Minibinder variants against a PadR N-terminal domain protein

The target is a Transcription regulator PadR N-terminal domain-containing protein from Hyphomonadaceae, and the binder is a 64-residue minibinder.

Target sequence: MRHGRGQGKGHGRGRGRRRPLDHGDLRLLILKLISEEPRHGYDLIREIEARTGGAYVPSPGVIYPALEALLDLGWVNAEAEGSRRSFSLTPEGEAELEAEHEAMERIETRLANLLESDRPEDPQDVRGAMWRLRHAVIEAVRSQPDDPNVRKAVADILADAQERIARLGDE
Starting binder sequence: PSEFAEELRRALESGDPEAVYEALKRYDREEGDDDGEDFLWFLQLFYTDEQIDDLFDEAARRAR

Backbone model:
Amino acid sequence: MRHGRGQGKGHGRGRGRRRPLDHGDLRLLILKLISEEPRHGYDLIREIEARTGGAYVPSPGVIYPALEALLDLGWVNAEAEGSRRSFSLTPEGEAELEAEHEAMERIETRLANLLESDRPEDPQDVRGAMWRLRHAVIEAVRSQPDDPNVRKAVADILADAQERIARLGDE
Amino acid sequence: PSEFAEELRRALESGDPEAVYEALKRYDREEGDDDGEDFLWFLQLFYTDEQIDDLFDEAARRAR
């Protein structure tokens, strides 16, 4: 008797489609991270990813507009470092972060909850498996960027995985 | 690659940071938070973290 999974596609992302933080909460989080040390815009993305174990990875299209808004408010300064900018907190930004300390505590609690929920021990967690696979691919390619055999090997592995997954729907 | 990944590649080739920034904003608006992971994964296959920051930082400055 045939048992199809019903879907062989990666449709498991529906549960993670909403933002865990609204724009106001994101601004506070950015201020907090910058208060710890000056940072580049991309450092903020990587730090939020690290603090949530990958459960929330804000896009550049969310982070960089938020930084421009913080600049317009006068809550951060930008200083050129070569072709990039490093952001630091102004006294006005420090005052805003202090005034919103209760909101910041709630944000930190939410991030900690995301970190715990992003540690799936369920072998059926397709989303987590895909994220770990993507990370492994990036690491392999970046470790030997000039070696075409690594890219070929990765591509062959992915093609085999694709074929095997497609066969799950047969029968 | 996705339709938006191809649009971003074309914008990068044009050398116009504002086109890149607008392409990314459309992508984020149309796809939501989860699309940030997919988009970033695509970029990480081709660029270093420093190159990615440089690209979006420049686009943000020019879009002002």

Everything reported here, structures and effects on binding alike, is computed by a structural model: plausible, but not confirmed by any measurement.

1. The Glu31 to Trp variant shows essentially unchanged predicted binding, so the starting design remains the running best. Binder residue 31 sits in the loop after helix 2. Neither the original glutamate nor the new tryptophan makes a steady contact with the target. Swapping a charged side chain for a large aromatic one probably matters little here because neither has a settled partner.

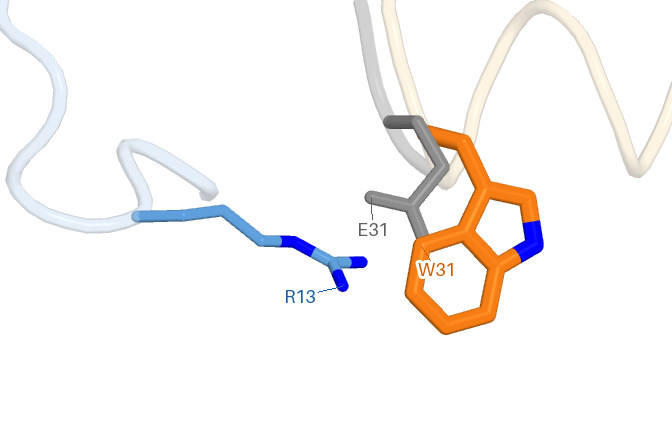
Close-up of binder Glu31 to Trp near target Arg13, with the old side chain in gray, the new one in orange and the target's residue in blue. In every panel, a dashed line is a polar contact in that particular model; a bond that most other predictions lack is treated as absent in the text.

2. Asp33 to Met, Tyr47 to Lys, Phe56 to Leu, and predicted binding to the target: downward. The starting design stays the running best. In the loop before helix 3, Asp33 lightly touches target Arg17, Arg18, Arg19 and Pro20; Met33 has no steady contact. Residue 47 keeps its backbone hydrogen bond to target Arg142, and Leu56, in helix 4, still meets target Pro60 and Tyr64. Losing a negative charge beside three arginines may contribute, but the three mutations are not separated.

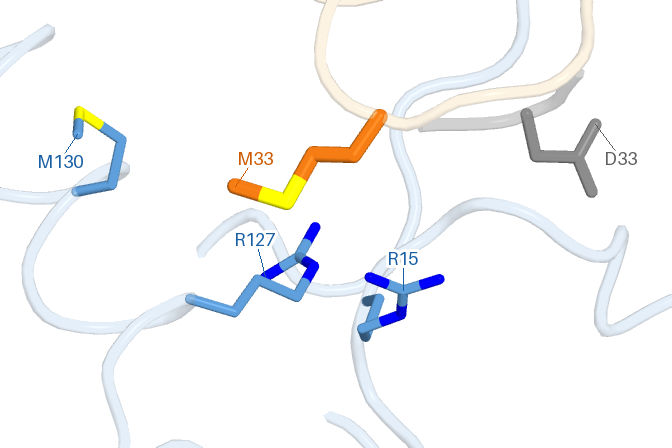
Close-up of binder Asp33 to Met with target Arg15, Arg127 and Met130, the old binder laid onto the new pose.

3. According to the structural model, combining Glu37 to Phe with Asp49 to Trp decreases binding to the target, and the starting design is kept. Glu37, in helix 3, begins with a salt bridge to target Arg127. Asp49, in helix 4, has one to target Arg142 and also rests against target Tyr42. The model doesn't place either new aromatic side chain reliably, so its contacts can't be read. Both mutations remove an acid that pairs with an arginine, which likely costs something, though the share of each is unknown.

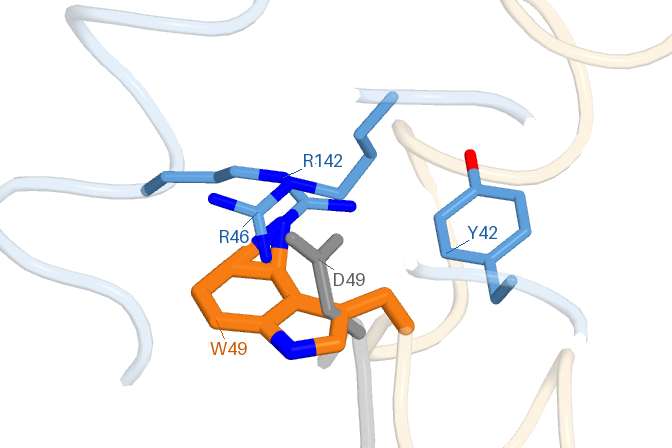
Close-up of binder Asp49 to Trp with target Tyr42, Arg46 and Arg142.

4. The variant with Asp34 to Pro and Glu37 to Asp shows predicted binding about equal to that of the running best, still the starting design. Asp34, in the loop leading into helix 3, touches target Gly16, and Pro34 loses that contact. At position 37 the shorter acid exchanges the salt bridge with target Arg127 for one with target Arg134. Keeping the negative charge probably helps this pair of mutations stay neutral overall.

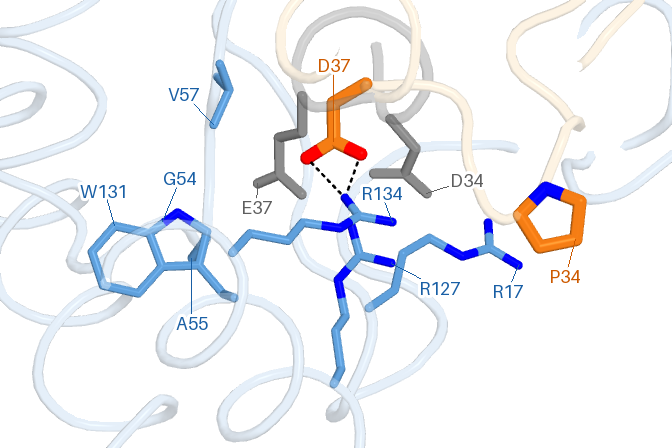
Close-up of binder Glu37 to Asp and Asp34 to Pro with target Arg17, Gly54, Ala55, Val57, Arg127, Trp131 and Arg134.

5. Asp54 to Asn, Arg61 to Gln, and predicted binding to the target: no clear change in either direction. The starting design is retained. Both residues are in helix 4. Asn54 keeps the hydrogen bond to target Ser83 and the contact with target Arg84. Gln61 still touches target Arg85 but loses the side chain's hydrogen bond to the backbone of Ser83. It also removes a positive charge that sat close to Arg85, so a loss and a relief may roughly cancel.

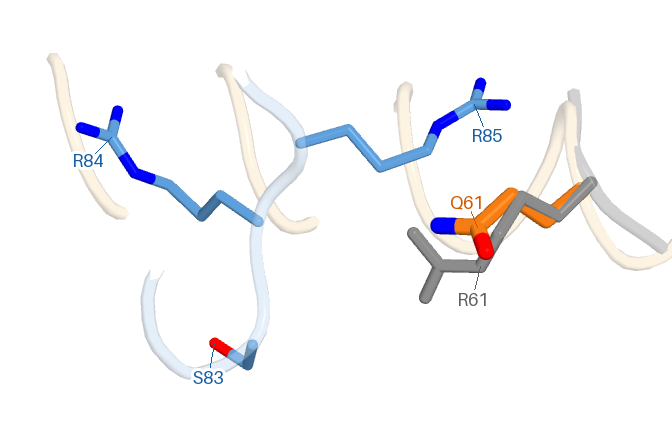
Close-up of binder Arg61 to Gln with target Ser83, Arg84 and Arg85.

6. According to the structural model, Asp28 to Phe together with Thr48 to Val greatly decreases binding to the target. The starting design stays in place. Asp28, in helix 2, hydrogen-bonds to target Ser59 and lies against target Gly61, while Thr48, in the loop before helix 4, only grazes target Arg142. With both mutations present, the model no longer gives a dependable placement for either side chain. The contacts therefore don't show why the loss is so large, or which mutation drives it.

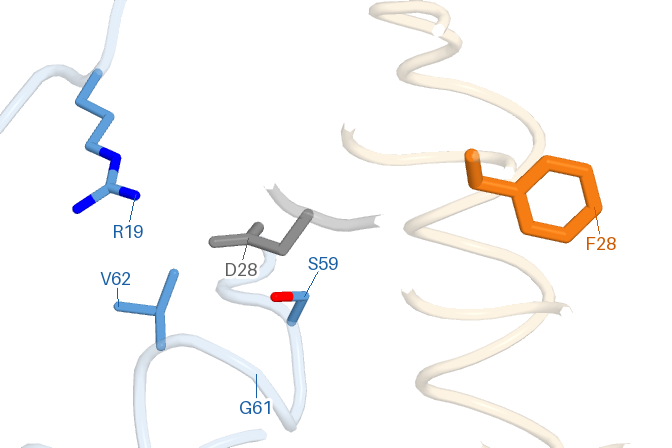
Close-up of binder Asp28 to Phe with target Arg19, Ser59, Gly61 and Val62, the variant laid onto the earlier design's pose.

7. The variant with Gly36 to Ser, Trp41 to Phe and Asp54 to Glu shows better predicted binding and becomes the running best, so all three mutations are carried forward. In helix 3, Ser36 makes a firmer contact with target Ser59 than glycine did. Phe41 gives up tryptophan's hydrogen bond to the backbone of target Arg134, but touches target Val137 as well as Arg134 and Ile138. In helix 4, Glu54 keeps its hydrogen bond to target Ser83 and now also rests against it. These small gains in contact may add up; no single mutation can be credited.

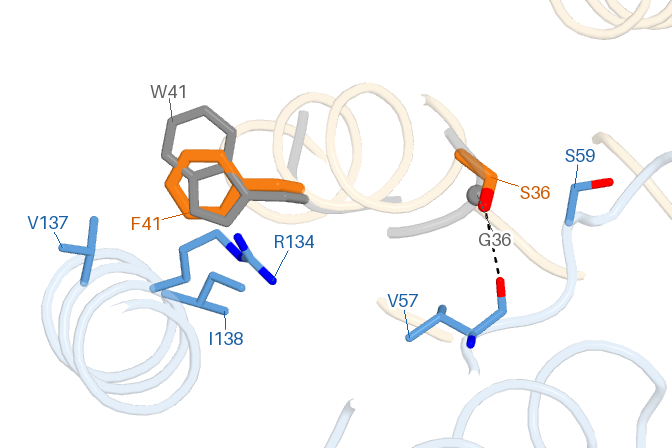
Close-up of binder Trp41 to Phe and Gly36 to Ser with target Val57, Ser59, Arg134, Val137 and Ile138.

8. Asp28 to Ile, and predicted binding to the target: upward. This variant is the new running best, and Ile28 is carried forward. In the previous best, Asp28 only skims target Ser59; Ile28 settles against target Pro65. The backbone of binder Gly32 also gains a hydrogen bond to Ser59, although binder Leu24 loses target Pro60 and binder Ala60 loses target Glu68. As the mutation is tested alone, the predicted gain belongs to it. A greasy side chain probably suits this proline-containing patch better than a charged one.

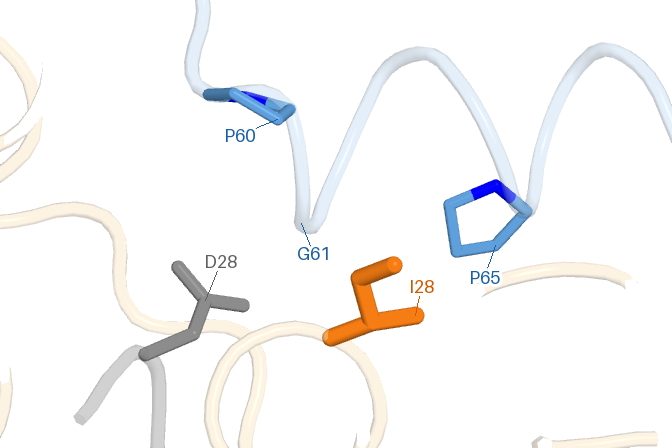
Close-up of binder Asp28 to Ile with target Pro60, Gly61 and Pro65, the old binder laid onto the new pose.

9. According to the structural model, Asp33 to Tyr with Gln44 to Glu decreases binding to the target, so the running best is unchanged. In helix 3, Glu44 keeps glutamine's contacts with target Tyr42, Ile138 and Arg142 and adds a salt bridge with target Arg46. In the loop, Tyr33 loses Asp33's light contact with target Ser59 and Val62, and the Gly32 backbone bond to Ser59 disappears. The losses near position 33 may outweigh the new salt bridge, but the pair leaves this open.

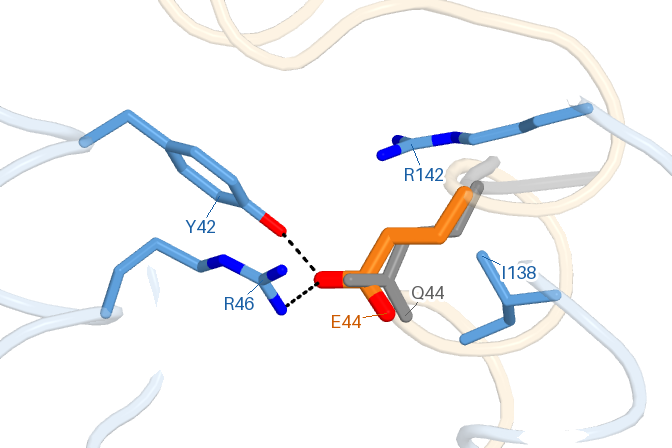
Close-up of binder Gln44 to Glu with target Tyr42, Arg46, Ile138 and Arg142.

10. The variant with Lys25 to Met and Thr48 to Ser shows roughly the same predicted binding as the running best, which is kept. Residue 25, in helix 2, has no steady target contact before or after. Residue 48, in the loop before helix 4, brushes target Arg142 as either threonine or serine. Binder Leu45 gains a contact with target Val141, with no visible benefit. Neither mutated side chain has much of a role at the interface, which fits the flat result.

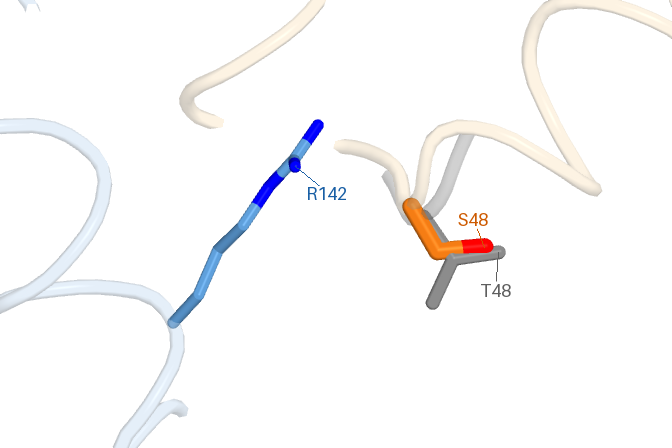
Close-up of binder Thr48 to Ser with target Arg142.

11. Leu40 to Tyr, Leu45 to Ala, Arg64 to Lys, and predicted binding to the target: downward. The running best stands. In helix 3, Tyr40 exchanges target Pro60 for target Tyr42, Ile45 and Val57. Ala45 keeps its backbone hydrogen bond to target Arg151, and Lys64, near the binder's end, keeps its salt bridges with target Glu68 and Asp72. Binder Asp57 now lies near Glu68, where like charges should repel. That may hurt, but the listed contacts don't settle the cause.

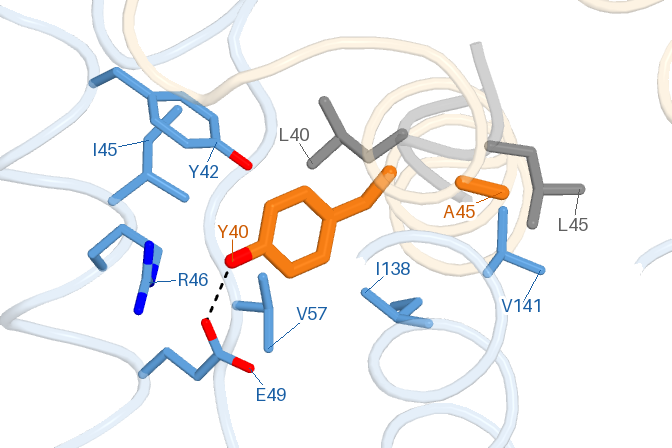
Close-up of binder Leu40 to Tyr and Leu45 to Ala with target Tyr42, Ile45, Arg46, Glu49, Val57, Ile138 and Val141.

12. According to the structural model, the combination of Leu40 to Tyr, Phe41 to Met and Arg64 to His decreases binding to the target, leaving the running best as it was. Tyr40 gains contact with target Tyr42, including a hydrogen bond, and keeps target Pro60. Met41, also in helix 3, loses target Val137 but holds Arg134 and Ile138. His64 has no salt bridge with target Glu68 or Asp72, only a hydrogen bond to Asp72. The weaker charge pairing at 64 is one possible cost among several.

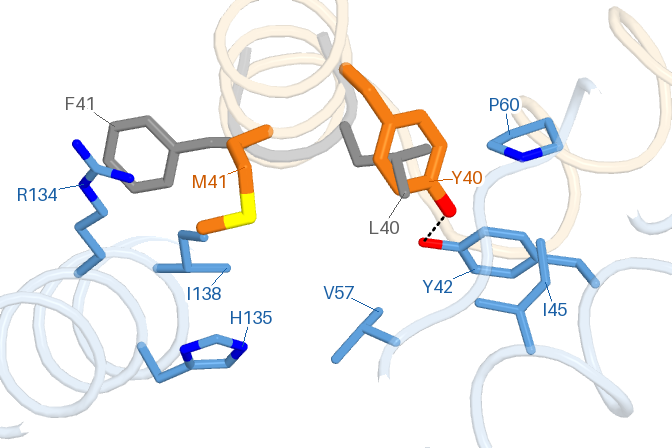
Close-up of binder Leu40 to Tyr and Phe41 to Met with target Tyr42, Ile45, Val57, Pro60, Arg134, His135 and Ile138.

13. The variant with Gln44 to Gly and Asp57 to Glu shows better predicted binding and is the new running best; both mutations are carried forward. In helix 3, Gly44 gives up the side-chain contacts with target Tyr42 and Ile138 but keeps the backbone hydrogen bond to target Arg142. In helix 4, Glu57 retains the salt bridge with target Arg85, without aspartate's hydrogen bond to that residue's backbone. Elsewhere, binder Tyr27 gains target Ser59, Ile28 gains Pro60, and the backbone of Glu37 bonds to Arg134. These gains may offset the local losses, but the two mutations can't be told apart.

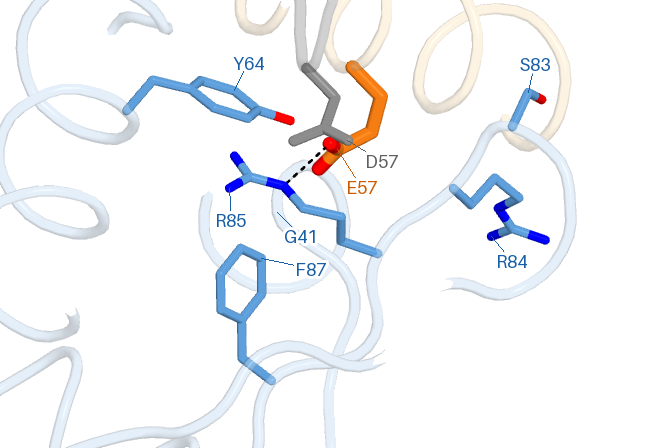
Close-up of binder Asp57 to Glu with target Gly41, Tyr64, Ser83, Arg84, Arg85 and Phe87.

14. Phe46 to Tyr, Glu50 to Ala, Ala60 to Val, and predicted binding to the target: downward. The running best is kept. Residue 46, in helix 3, has no steady target contact in either form. In helix 4, Ala50 loses the salt bridge with target Arg84, while Val60 still meets target Tyr64. Binder Tyr27 and Ile28 also lose their contacts with target Ser59 and Pro60. The missing charge pair is a likely contributor, not an isolated cause.

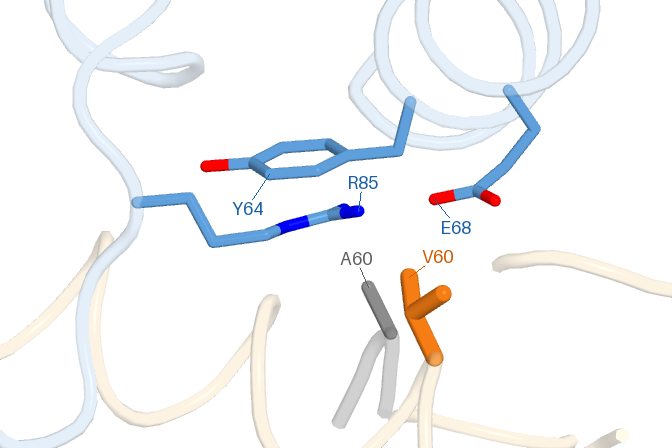
Close-up of binder Ala60 to Val with target Tyr64, Glu68 and Arg85.

15. According to the structural model, Tyr27 to Phe paired with Leu40 to Tyr decreases binding to the target, and the running best remains. Phe27, in helix 2, keeps target Ser59 and Pro60 but loses Gly61. Tyr40 makes fuller contact with target Tyr42, Ile45, Val57 and Pro60, and its side chain hydrogen-bonds to the backbone of target Pro58. Yet the backbone bonds from binder Gly32 to Ser59 and from Glu37 to Arg134 vanish, as does Ser36's contact with Ser59. The larger residue at 40 may disturb its surroundings.

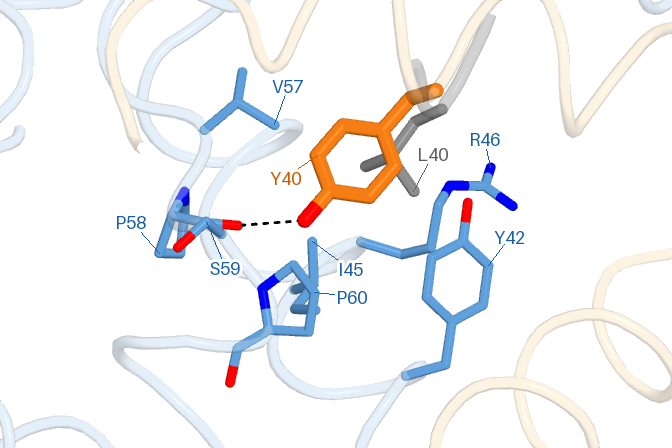
Close-up of binder Leu40 to Tyr with target Tyr42, Ile45, Arg46, Val57, Pro58, Ser59 and Pro60.

16. The Thr48 to Ser variant shows about the same predicted binding as the running best, which stays in place. This time the mutation is tested alone. Both side chains make only slight contact with target Arg142 from the loop before helix 4. Serine keeps the hydroxyl and loses a methyl group, a small change at a spot that appears to contribute little.

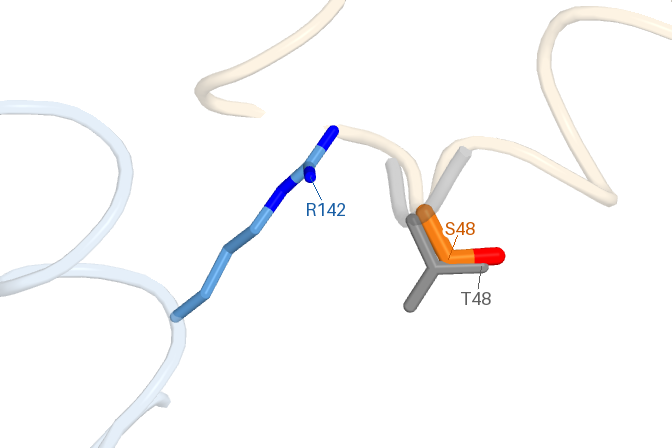
Close-up of binder Thr48 to Ser with target Arg142.

17. Glu37 to Met, Leu40 to Tyr, and predicted binding to the target: downward. The running best is retained. Met37 trades the backbone hydrogen bond to target Arg134 for contact with target Trp131. Tyr40 again gains target Pro60 and a side-chain hydrogen bond to the backbone of Pro58. Meanwhile, binder Ser36 loses target Ser59 and binder Phe39 loses Pro60. Removing the acid near Arg134 may also be unfavorable, but neither mutation stands alone here.

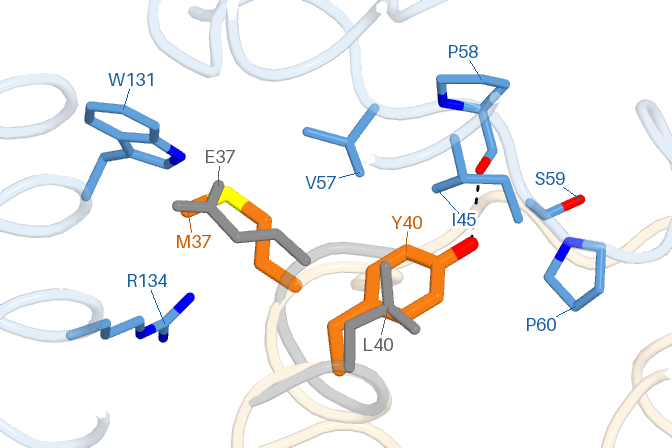
Close-up of binder Leu40 to Tyr and Glu37 to Met with target Ile45, Val57, Pro58, Ser59, Pro60, Trp131 and Arg134.

18. According to the structural model, Glu37 to Met plus Glu50 to Ala decreases binding to the target, so neither is carried forward. Met37 touches target Gly54, Val57, Trp131 and Arg134, but its backbone bond to Arg134 is gone. Ala50 barely reaches target Arg84 and can't form glutamate's salt bridge. The salt bridge between binder Asp33 and target Arg19 is lost too. Weaker charge pairing with the target's arginines is a reasonable partial explanation.

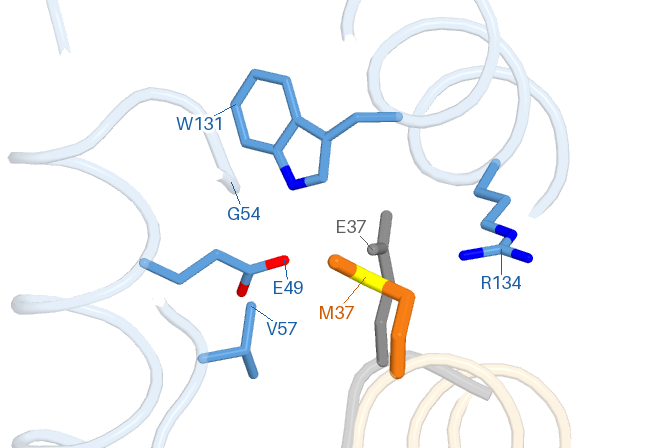
Close-up of binder Glu37 to Met with target Glu49, Gly54, Val57, Trp131 and Arg134.

19. The variant with Tyr27 to Phe and Phe46 to Tyr shows poorer predicted binding, and the running best is unchanged. Phe27 keeps target Pro60 but loses Ser59 and Gly61; losing tyrosine's polar hydroxyl may matter beside that serine. Residue 46 has no steady target contact as either phenylalanine or tyrosine, so the interface doesn't reveal its part. Binder Phe39, Asp53 and Phe56 also lose contacts with target Pro60, His40 and Ile45 respectively.

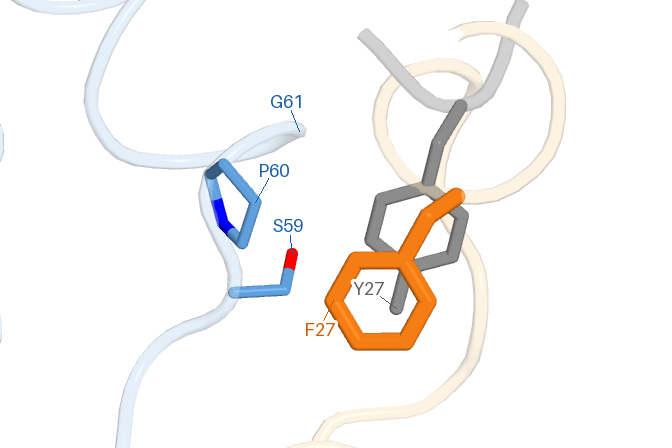
Close-up of binder Tyr27 to Phe with target Ser59, Pro60 and Gly61.

The overall best is the variant from paragraph 13. It carries Asp28 to Ile, Gly36 to Ser, Trp41 to Phe, Gln44 to Gly, Asp54 to Glu and Asp57 to Glu, and its predicted binding is far better than that of the starting design.

Final binder sequence: PSEFAEELRRALESGDPEAVYEALKRYIREEGDDDSEDFLFFLGLFYTDEQIDELFEEAARRAR

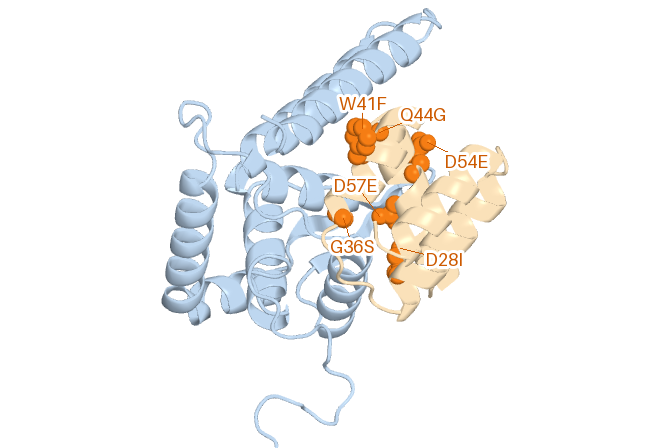
The whole final complex, with the target in pale blue, the binder in pale orange, and the side chains that differ from the start as orange spheres.

What this target wants from a binder

The predictions favor a nonpolar patch facing the target's prolines and tyrosines. In the final model, binder Tyr27, Ile28, Phe39 and Phe56 all touch target Pro60, and Phe56 also reaches Tyr42, Ile45 and Tyr64. The clearest single lesson is at position 28, where isoleucine alone improves on aspartate. Phenylalanine there goes with a large loss, but only alongside Thr48 to Val, so its own effect is unresolved. At 41, phenylalanine fits well against Arg134, Val137 and Ile138. It arrives in a favorable combination, and methionine appears only in an unfavorable one.

The target's arginines call for acids. The final model pairs binder Asp33 with Arg19, Asp38 with Arg134, Asp49 with Arg142, Glu50 with Arg84 and Glu57 with Arg85. Replacing the acid at 33, 49 or 50 with an uncharged residue accompanies poorer predicted binding every time, though always with other mutations. At 37, phenylalanine and methionine also appear only in weaker combinations, while aspartate appears in a neutral one. More charge is not automatically better: Glu44 gains a salt bridge in a losing pair, whereas Gly44 belongs to a winning one.

The predictions advise against tyrosine at 40, which gains contacts yet falls short in every combination tried. Tyr27 and Phe46 are also best left alone, with the same caution about accompanying mutations. Position 48 tolerates serine, and position 31 tolerates tryptophan, without clear gain. Across the series, more contacts at one residue don't reliably mean stronger predicted binding; keeping the surrounding interface intact seems to matter as much.